# Fitting a nanobody to TssJ, edit by edit

A lone arginine stands out on one face of TssJ, a type VI secretion system lipoprotein from Paracoccaceae. It is the only basic residue in a site scattered with acidic and aromatic side chains, and our starting nanobody is modelled right against it. All structures and outcomes here are computed predictions, and none has been checked at the bench.

The target: MRFIPALLAASVLALGACKDNYDEIGKFTVELNGNNIEFVSVFDKENDYSGIRAMSPGGVKLLLIDGSAGDKDDEYGLPIISMSLQGGVTGGPLDLMFVQVFDESYDTMLTSDGPNGQHRMENLLIGDDGTISFDFSADLERVETQSEQPVAGAKGAHIEGSFSGTIPASEREGN

The starting nanobody: EVQLVESGGGLVQAGGSLRLSCVASGIDSGEFSLAWYRQPPGNERDWVATIPPAGPNEADSVKGRFTVSRDNAKNTLYLQMNSLEPEDTATYYCWDYSLRIWGQGTLVTVSS

This is the structural model for those sequences.
């Protein structure tokens, strides 16, 4: 296991490509079906929104990571990536539970946790300062968002890449 | 248990307005990733509007008439619906796309 110096990650995020109301707190650098895409995770202090969120519904520890590669003038902020990571019952290591991508609309999604999907996470590093990084890959299946049933005849996708970011201090408290 | 509860539905005349609310409970104050969908009678649920990660977005069919907003202090998502038309008649649902949970729905009926 290797530590990544936290100062380098924080410096990159602090220079921020974010708009006036948002801070960039993370970045997915991926290849989706052979195309290079960067998804950006943001923190919005005015609305207390974070693209990196920690919560414990029913005592199950989750870390949720969202990102957008969209222009707000293009297709409703699409494409969007969303990940759910789960720790053990007593707070063990995080495990990737699913990867999902909204690419064409919010009525269907590409997801890794259906019967024909799969995913893998490697090289997870979490620093004491809240820095987080990992590599991942997934085979994604297109499903209807409501039913989560496969869309007949639809092609899946393959995604692989990495995430690097900083979990905001407000999201780390009590976790 | 995390629950989403919609409210604010009812009968309204064409051209009227309604504001729907979706309240999340069972989690601490924080952000959640909510969307509005609607299910017209006899049809499937269709996406209406989403908040984050790139800010509020609305489907083309309602853009300019519906506005989505949120109040994180109240764990509440709002849907402001203006210039309502009979084809907006549906059960409106909120959904958290990260937790993959649905609310129970609130019925909106728009009469001509």
């Amino acid at each position: 296991m290797r530590f990544i110096p936290a100062l380098l990650a924080a410096s990159v995020l602090a220079l921020g490509a974010c708009k006036d109301n948002y801070d960039e707190i993370g970045k997915f650098t991926v290849e989706l079906n052979g195309n290079n895409i960067e998804f950006v995770s943001v923190f919005d202090k005015e609305n207390d929104y974070s693209g990196i969120r920690a919560m414990s519904p029913g005592g199950v520890k989750l870390l949720l990571i969202d990102g957008s590669a969209g222009d707000k003038d293009d297709e409703y902020g699409l494409p969007i990536i969303s990940m759910s990571l789960q720790g053990g019952v007593t707070g063990g290591p995080l495990d990737l539970m699913f990867v999902q991508v909204f690419d064409e609309s919010y009525d269907t999604m590409l997801t890794s946790d259906g019967p024909n999907g799969q995913h893998r996470m490697e090289n997870l590093l979490i620093g004491d300062d809240g820095t987080i990084s990992f590599d991942f890959s997934a085979d994604l299946e297109r499903v209807e968002t409501q039913s989560e049933q496969p869309v007949a005849g639809a092609k899946g996708a393959h995604i692989e890449g990495s995430f690097s970011g900083t979990i905001p201090a407000s999201e780390r408290e009590g976790n | 248990e995390v629950q989403l509860v919609e409210s604010g539905g009812g009968l309204v005349q064409a051209g009227g307005s309604l504001r729907l609310s979706c309240v999340a409970s069972g989690i601490d104050s924080g952000e959640f990733s909510l969307a509005w969908y609607r299910q017209p009678p006899g049809n499937e649920r269709d996406w209406v509007a989403t908040i984050p990660p790139a800010g509020p977005n609305e489907a083309d069919s309602v853009k300019g008439r519906f506005t989505v907003s949120r109040d994180n202090a109240k764990n509440t998502l709002y849907l402001q619906m203006n210039s309502l038309e009979p084809e907006d008649t549906a059960t409106y649902y909120c959904w958290d796309y990260s937790l993959r949970i649905w609310g129970q729905g609130t019925l909106v009926t728009v009469s001509s």

Residues are numbered sequentially along each chain, without an antibody numbering scheme. Each mutant is built on and compared with the best design so far, called the template.

## 1. What does lysine do at position 33?

Ser33Lys comes out behind in the prediction. The binder's CDR1 serine hydrogen-bonds to that lone arginine, the target's Arg53. Lysine gives up the bond and leans on the target's Tyr49 as the pose shifts. A long, positive side chain is probably a poor neighbor for arginine.

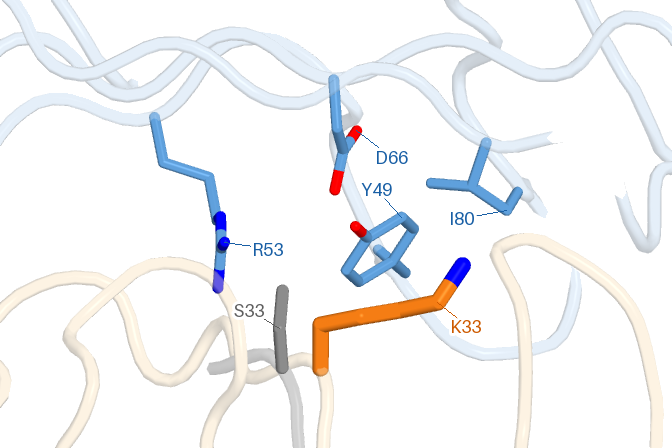
Ser33Lys near the target's Tyr49 and Arg53, with the old side chain gray, the new one orange and target residues blue. Only one of the repeated predictions is pictured each time, with dashes for its possible hydrogen bonds; some don't hold up in repeat predictions, and the text doesn't count them.

## 2. Does position 52 need its proline?

Pro52Ala finishes about level with the template, which stays. The CDR2 proline rests against the target's Tyr49, while alanine only grazes it. That contact seems to contribute little.

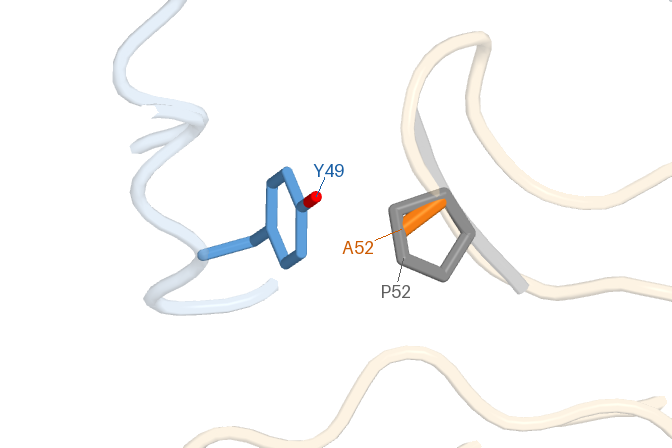
Pro52Ala beside the target's Tyr49.

## 3. What if positions 31 and 97 change together?

Glu31Ile + Tyr97Lys falls behind. In CDR1, isoleucine removes a negative charge near the target's Asp48 and Glu171, but loses glutamate's contact with Tyr49 and its hydrogen bond to the Ser50 backbone. In CDR3, lysine turns tyrosine's hydrogen bond with the target's Asp66 into a salt bridge, but no longer touches Ser82. Better charge matching may not repay the lost contacts, though either edit could be responsible.

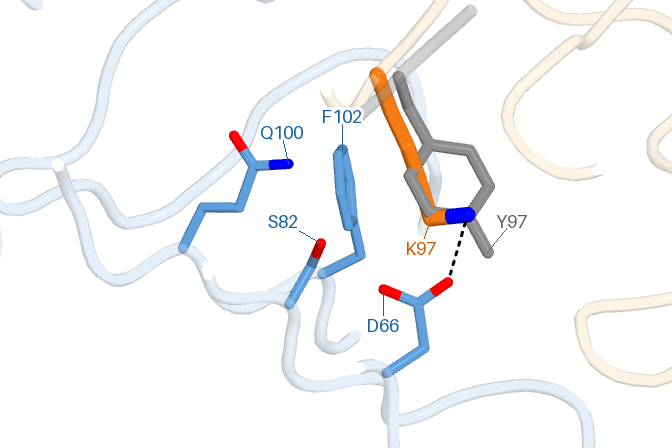
Tyr97Lys among the target's Asp66, Ser82, Gln100 and Phe102.

## 4. How do leucine at 27 and phenylalanine at 100 fare?

Ile27Leu + Arg100Phe lands far behind, with no reliable binding pose predicted. The binder's Ile27 only brushes the target's Met55. Its Arg100, in CDR3, forms salt bridges with the target's Asp113 and Glu148 and hydrogen bonds with Gln100 and Thr111. Phenylalanine can make none of those bonds, so it is the likelier cause, but this pair cannot prove it.

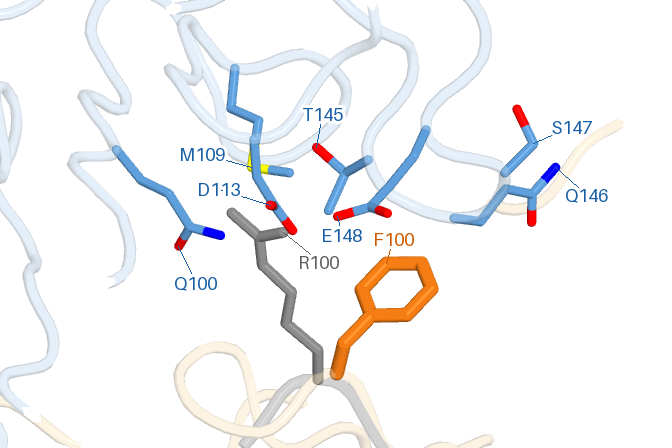
Arg100Phe with the target's Gln100, Asp113 and Glu148.

## 5. What does serine do at position 27?

Ile27Ser comes out ahead in the prediction and becomes the template. Where isoleucine hardly met the target, serine hydrogen-bonds to the backbone of its Ser56, and the binder's Phe32 settles against Met55. A small hydroxyl-bearing side chain appears to suit the accessible backbone of this target loop.

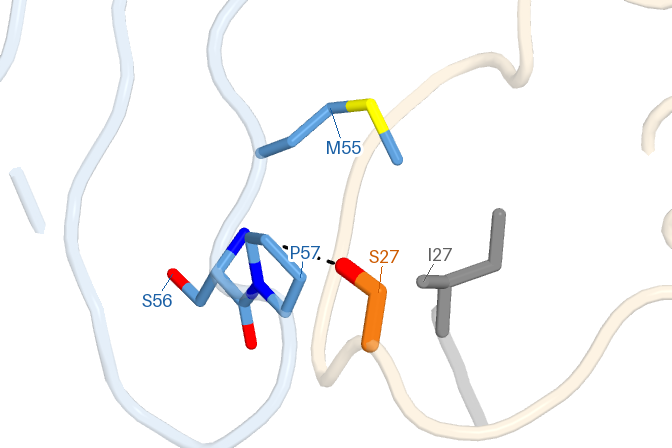
Ile27Ser next to the target's Met55, Ser56 and Pro57.

## 6. How does histidine sit at position 98?

Ser98His also pulls ahead and is carried forward. This CDR3 serine touched the target's Leu64 and hydrogen-bonded to Arg53. Histidine keeps the Leu64 contact, bonds to Asp66 instead and reaches Ser82 and Met83. Its polar ring probably fills space that serine left empty over the target's strands.

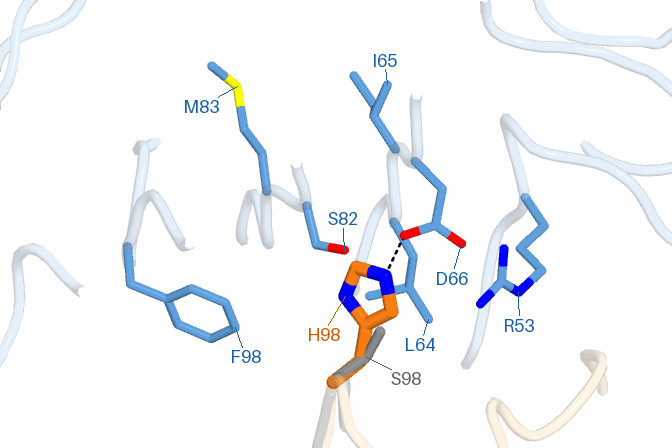
Ser98His amid the target's Arg53, Leu64, Asp66, Ser82 and Met83.

## 7. What happens without a side chain at position 54?

Ala54Gly ends in a virtual tie, so the template keeps alanine. This CDR2 residue only skims the target's Tyr22 and Asp44. Glycine makes a backbone hydrogen bond to Tyr22, which brings no clear advantage.

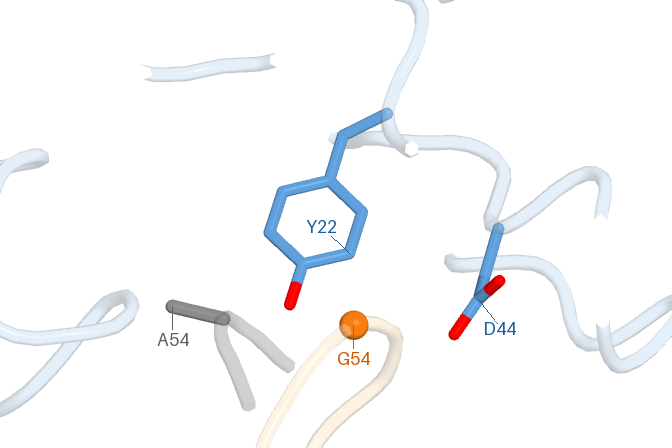
Ala54Gly near the target's Tyr22 and Asp44, with the old binder overlaid on the new pose.

## 8. What about aspartate at 33 with alanine at 98?

The prediction puts Ser33Asp + His98Ala behind. Aspartate gains a salt bridge to the target's Arg53 and a hydrogen bond to Tyr49, but sits close to the like-charged Asp66. Alanine retains only histidine's contact with Leu64. Repulsion, the missing ring or both could outweigh the new bonds.

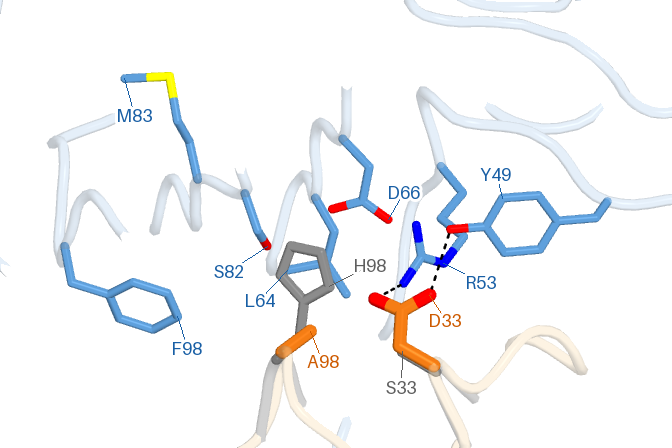
Ser33Asp and His98Ala with the target's Tyr49, Arg53, Leu64 and Asp66.

## 9. How does lysine compare with phenylalanine at position 32?

Phe32Lys trails the template. The CDR1 phenylalanine lies against the target's Met55, whereas lysine turns toward Tyr49 and the Asp48 backbone. The binder's Gly26 and Ser27 also lose their hydrogen bonds to the target, although Asp28 gains one. The hydrophobic ring may help hold CDR1 in place.

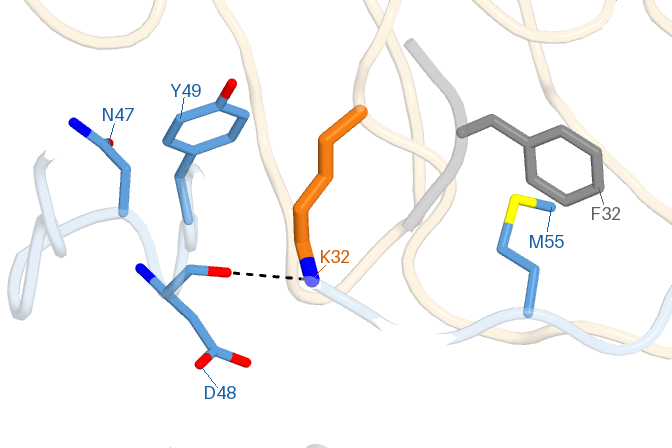
Phe32Lys with the target's Asp48, Tyr49 and Met55.

## 10. What do lysine at 29 and tyrosine at 58 bring?

Ser29Lys + Glu58Tyr comes out ahead, and both edits join the template. In CDR1, serine made only glancing contact. Lysine lies along the target's Ala54 and Glu171 and hydrogen-bonds to the backbone of Glu171 and Glu173, while its own backbone pairs with Ser56. Position 58, in CDR2, has no lasting target contact before or after. The contacts point to lysine's reach and amine group, but neither edit is tested alone.

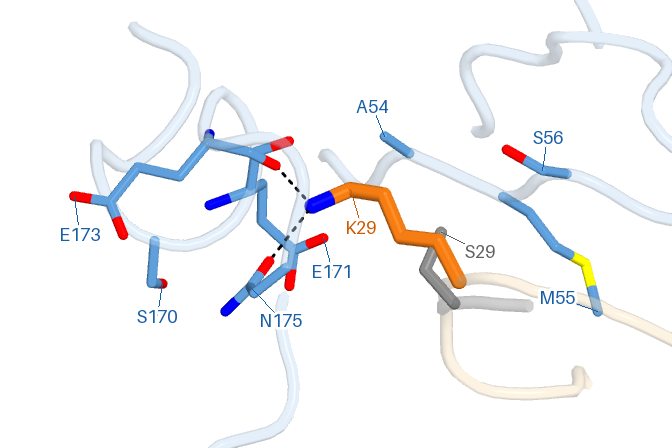
Ser29Lys with the target's Ala54, Ser56, Glu171 and Glu173.

## 11. Can asparagine stand in for histidine at position 98?

His98Asn slips behind in the prediction. Asparagine keeps the contacts with the target's Leu64 and Asp66 and adds a hydrogen bond to Arg53. It loses histidine's hold on Ser82, Met83 and Ser84. Serine and alanine miss that strand too, suggesting that reaching it is histidine's advantage.

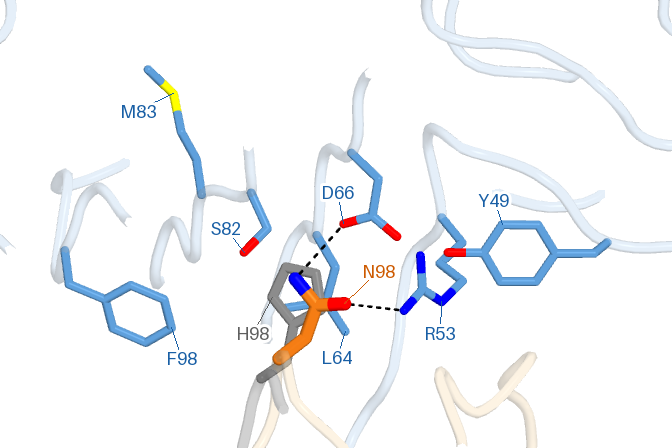
His98Asn among the target's Arg53, Leu64, Asp66, Ser82 and Met83.

## 12. What does isoleucine do at position 100?

Arg100Ile drops far behind. Arginine's salt bridges and hydrogen bonds vanish, along with its contacts with the target's Phe98 and Met109, leaving isoleucine against Glu148. A short hydrocarbon offers this acidic patch no partner, which likely explains the size of the loss.

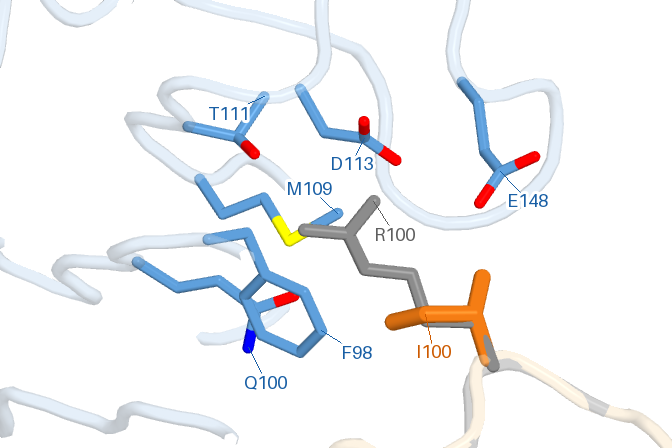
Arg100Ile with the target's Phe98, Met109, Asp113 and Glu148.

## 13. And tyrosine at position 100?

Arg100Tyr likewise finishes far behind. Tyrosine preserves a hydrogen bond to the target's Gln100 and touches Met109 and Glu148, but forms no salt bridges and loses the bond to Thr111. Bulk and a hydroxyl apparently cannot replace arginine's charged, hydrogen-bonding tip.

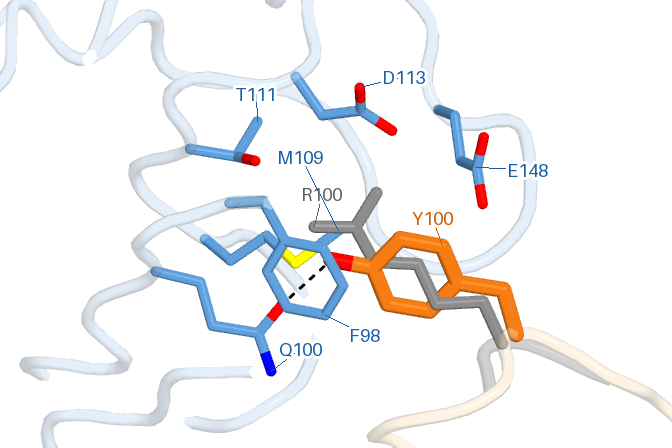
Arg100Tyr with the target's Gln100, Met109, Thr111, Asp113 and Glu148.

## 14. How does glutamine fit at position 27?

Ser27Gln leaves the mutant behind the template. Glutamine touches the target's Met55 and Pro57 but lacks serine's hydrogen bond to the Ser56 backbone, as isoleucine did. Polarity alone seems insufficient, and serine's short reach probably puts its hydroxyl in the right place.

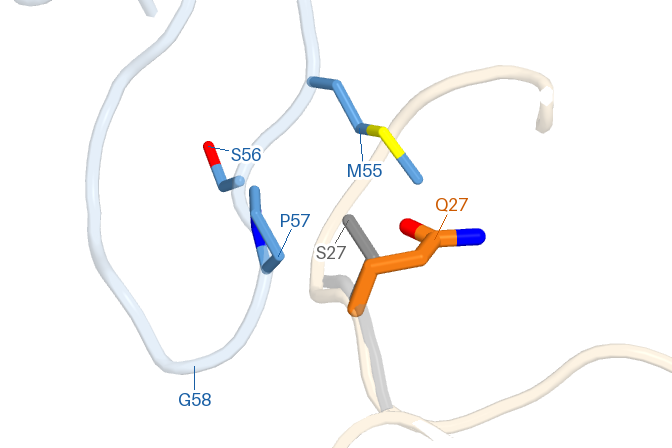
Ser27Gln along the target's Met55, Ser56, Pro57 and Gly58.

## 15. What about threonine at 52 with glycine at 99?

Pro52Thr + Leu99Gly comes out far behind, and the prediction finds no dependable pose. The template's Pro52 scarcely meets the target, while its Leu99 nestles against the target's Met55 and Pro57. Glycine removes that hydrophobic side chain and may loosen CDR3. Alanine's earlier tie at position 52 casts suspicion on the glycine, but branched threonine could disturb CDR2 as well.

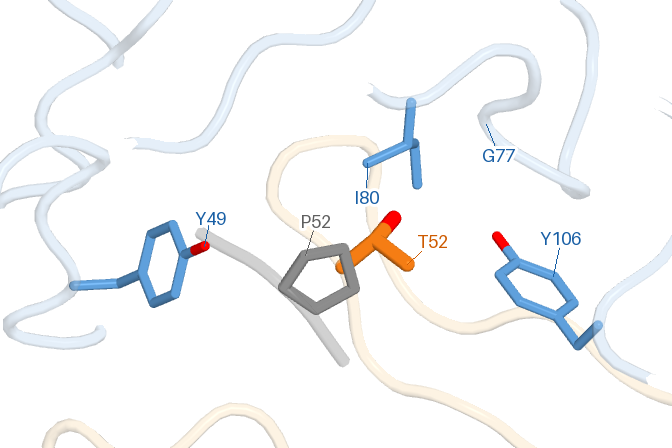
Pro52Thr with the target's Tyr49, Gly77, Ile80 and Tyr106.

## What does this target want from a binder?

The best design overall is mutant 10, carrying Ile27Ser + Ser29Lys + Glu58Tyr + Ser98His. It comes out far ahead of the start in the prediction, with a confidently modelled interface.

Its sequence: EVQLVESGGGLVQAGGSLRLSCVASGSDKGEFSLAWYRQPPGNERDWVATIPPAGPNYADSVKGRFTVSRDNAKNTLYLQMNSLEPEDTATYYCWDYHLRIWGQGTLVTVSS

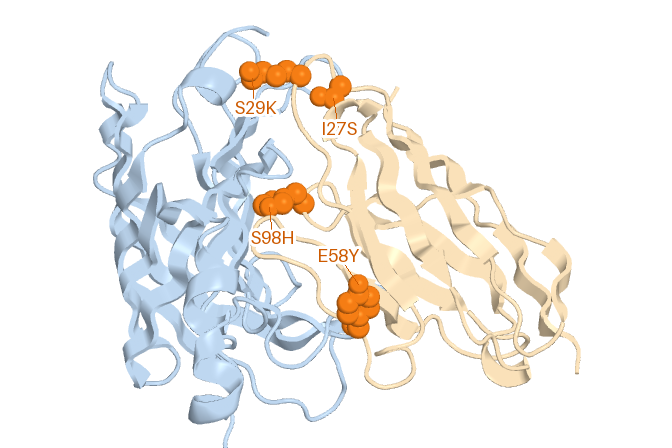
The final complex, with the target pale blue, the binder pale orange and side chains that differ from the start as orange spheres.

In CDR3, the predictions favor arginine at 100, facing the target's Asp113 and Glu148, and histidine at 98, spanning Asp66 and the Ser82 to Ser84 strand. They also support keeping Tyr97 and Leu99, though those change only in paired edits.

In CDR1, they favor small hydroxyl side chains at 27 and 33, bonding to the target's Ser56 backbone and Arg53, and a hydrophobic ring at 32 against Met55. Lysine at 29 appears useful for reaching the backbone around Glu171, but arrives together with Tyr58. CDR2 accepts alanine at 52 or glycine at 54 without gain. The binder's Tyr37, Trp47, Trp95 and Trp102 also line the interface but remain untested.

Above all, the predictions argue against giving up Arg100 for an uncharged side chain. They also disfavor lysine at 32 or 33, larger residues at 27 and smaller ones at 98. A new salt bridge is no guarantee of progress when other contacts are lost along the way.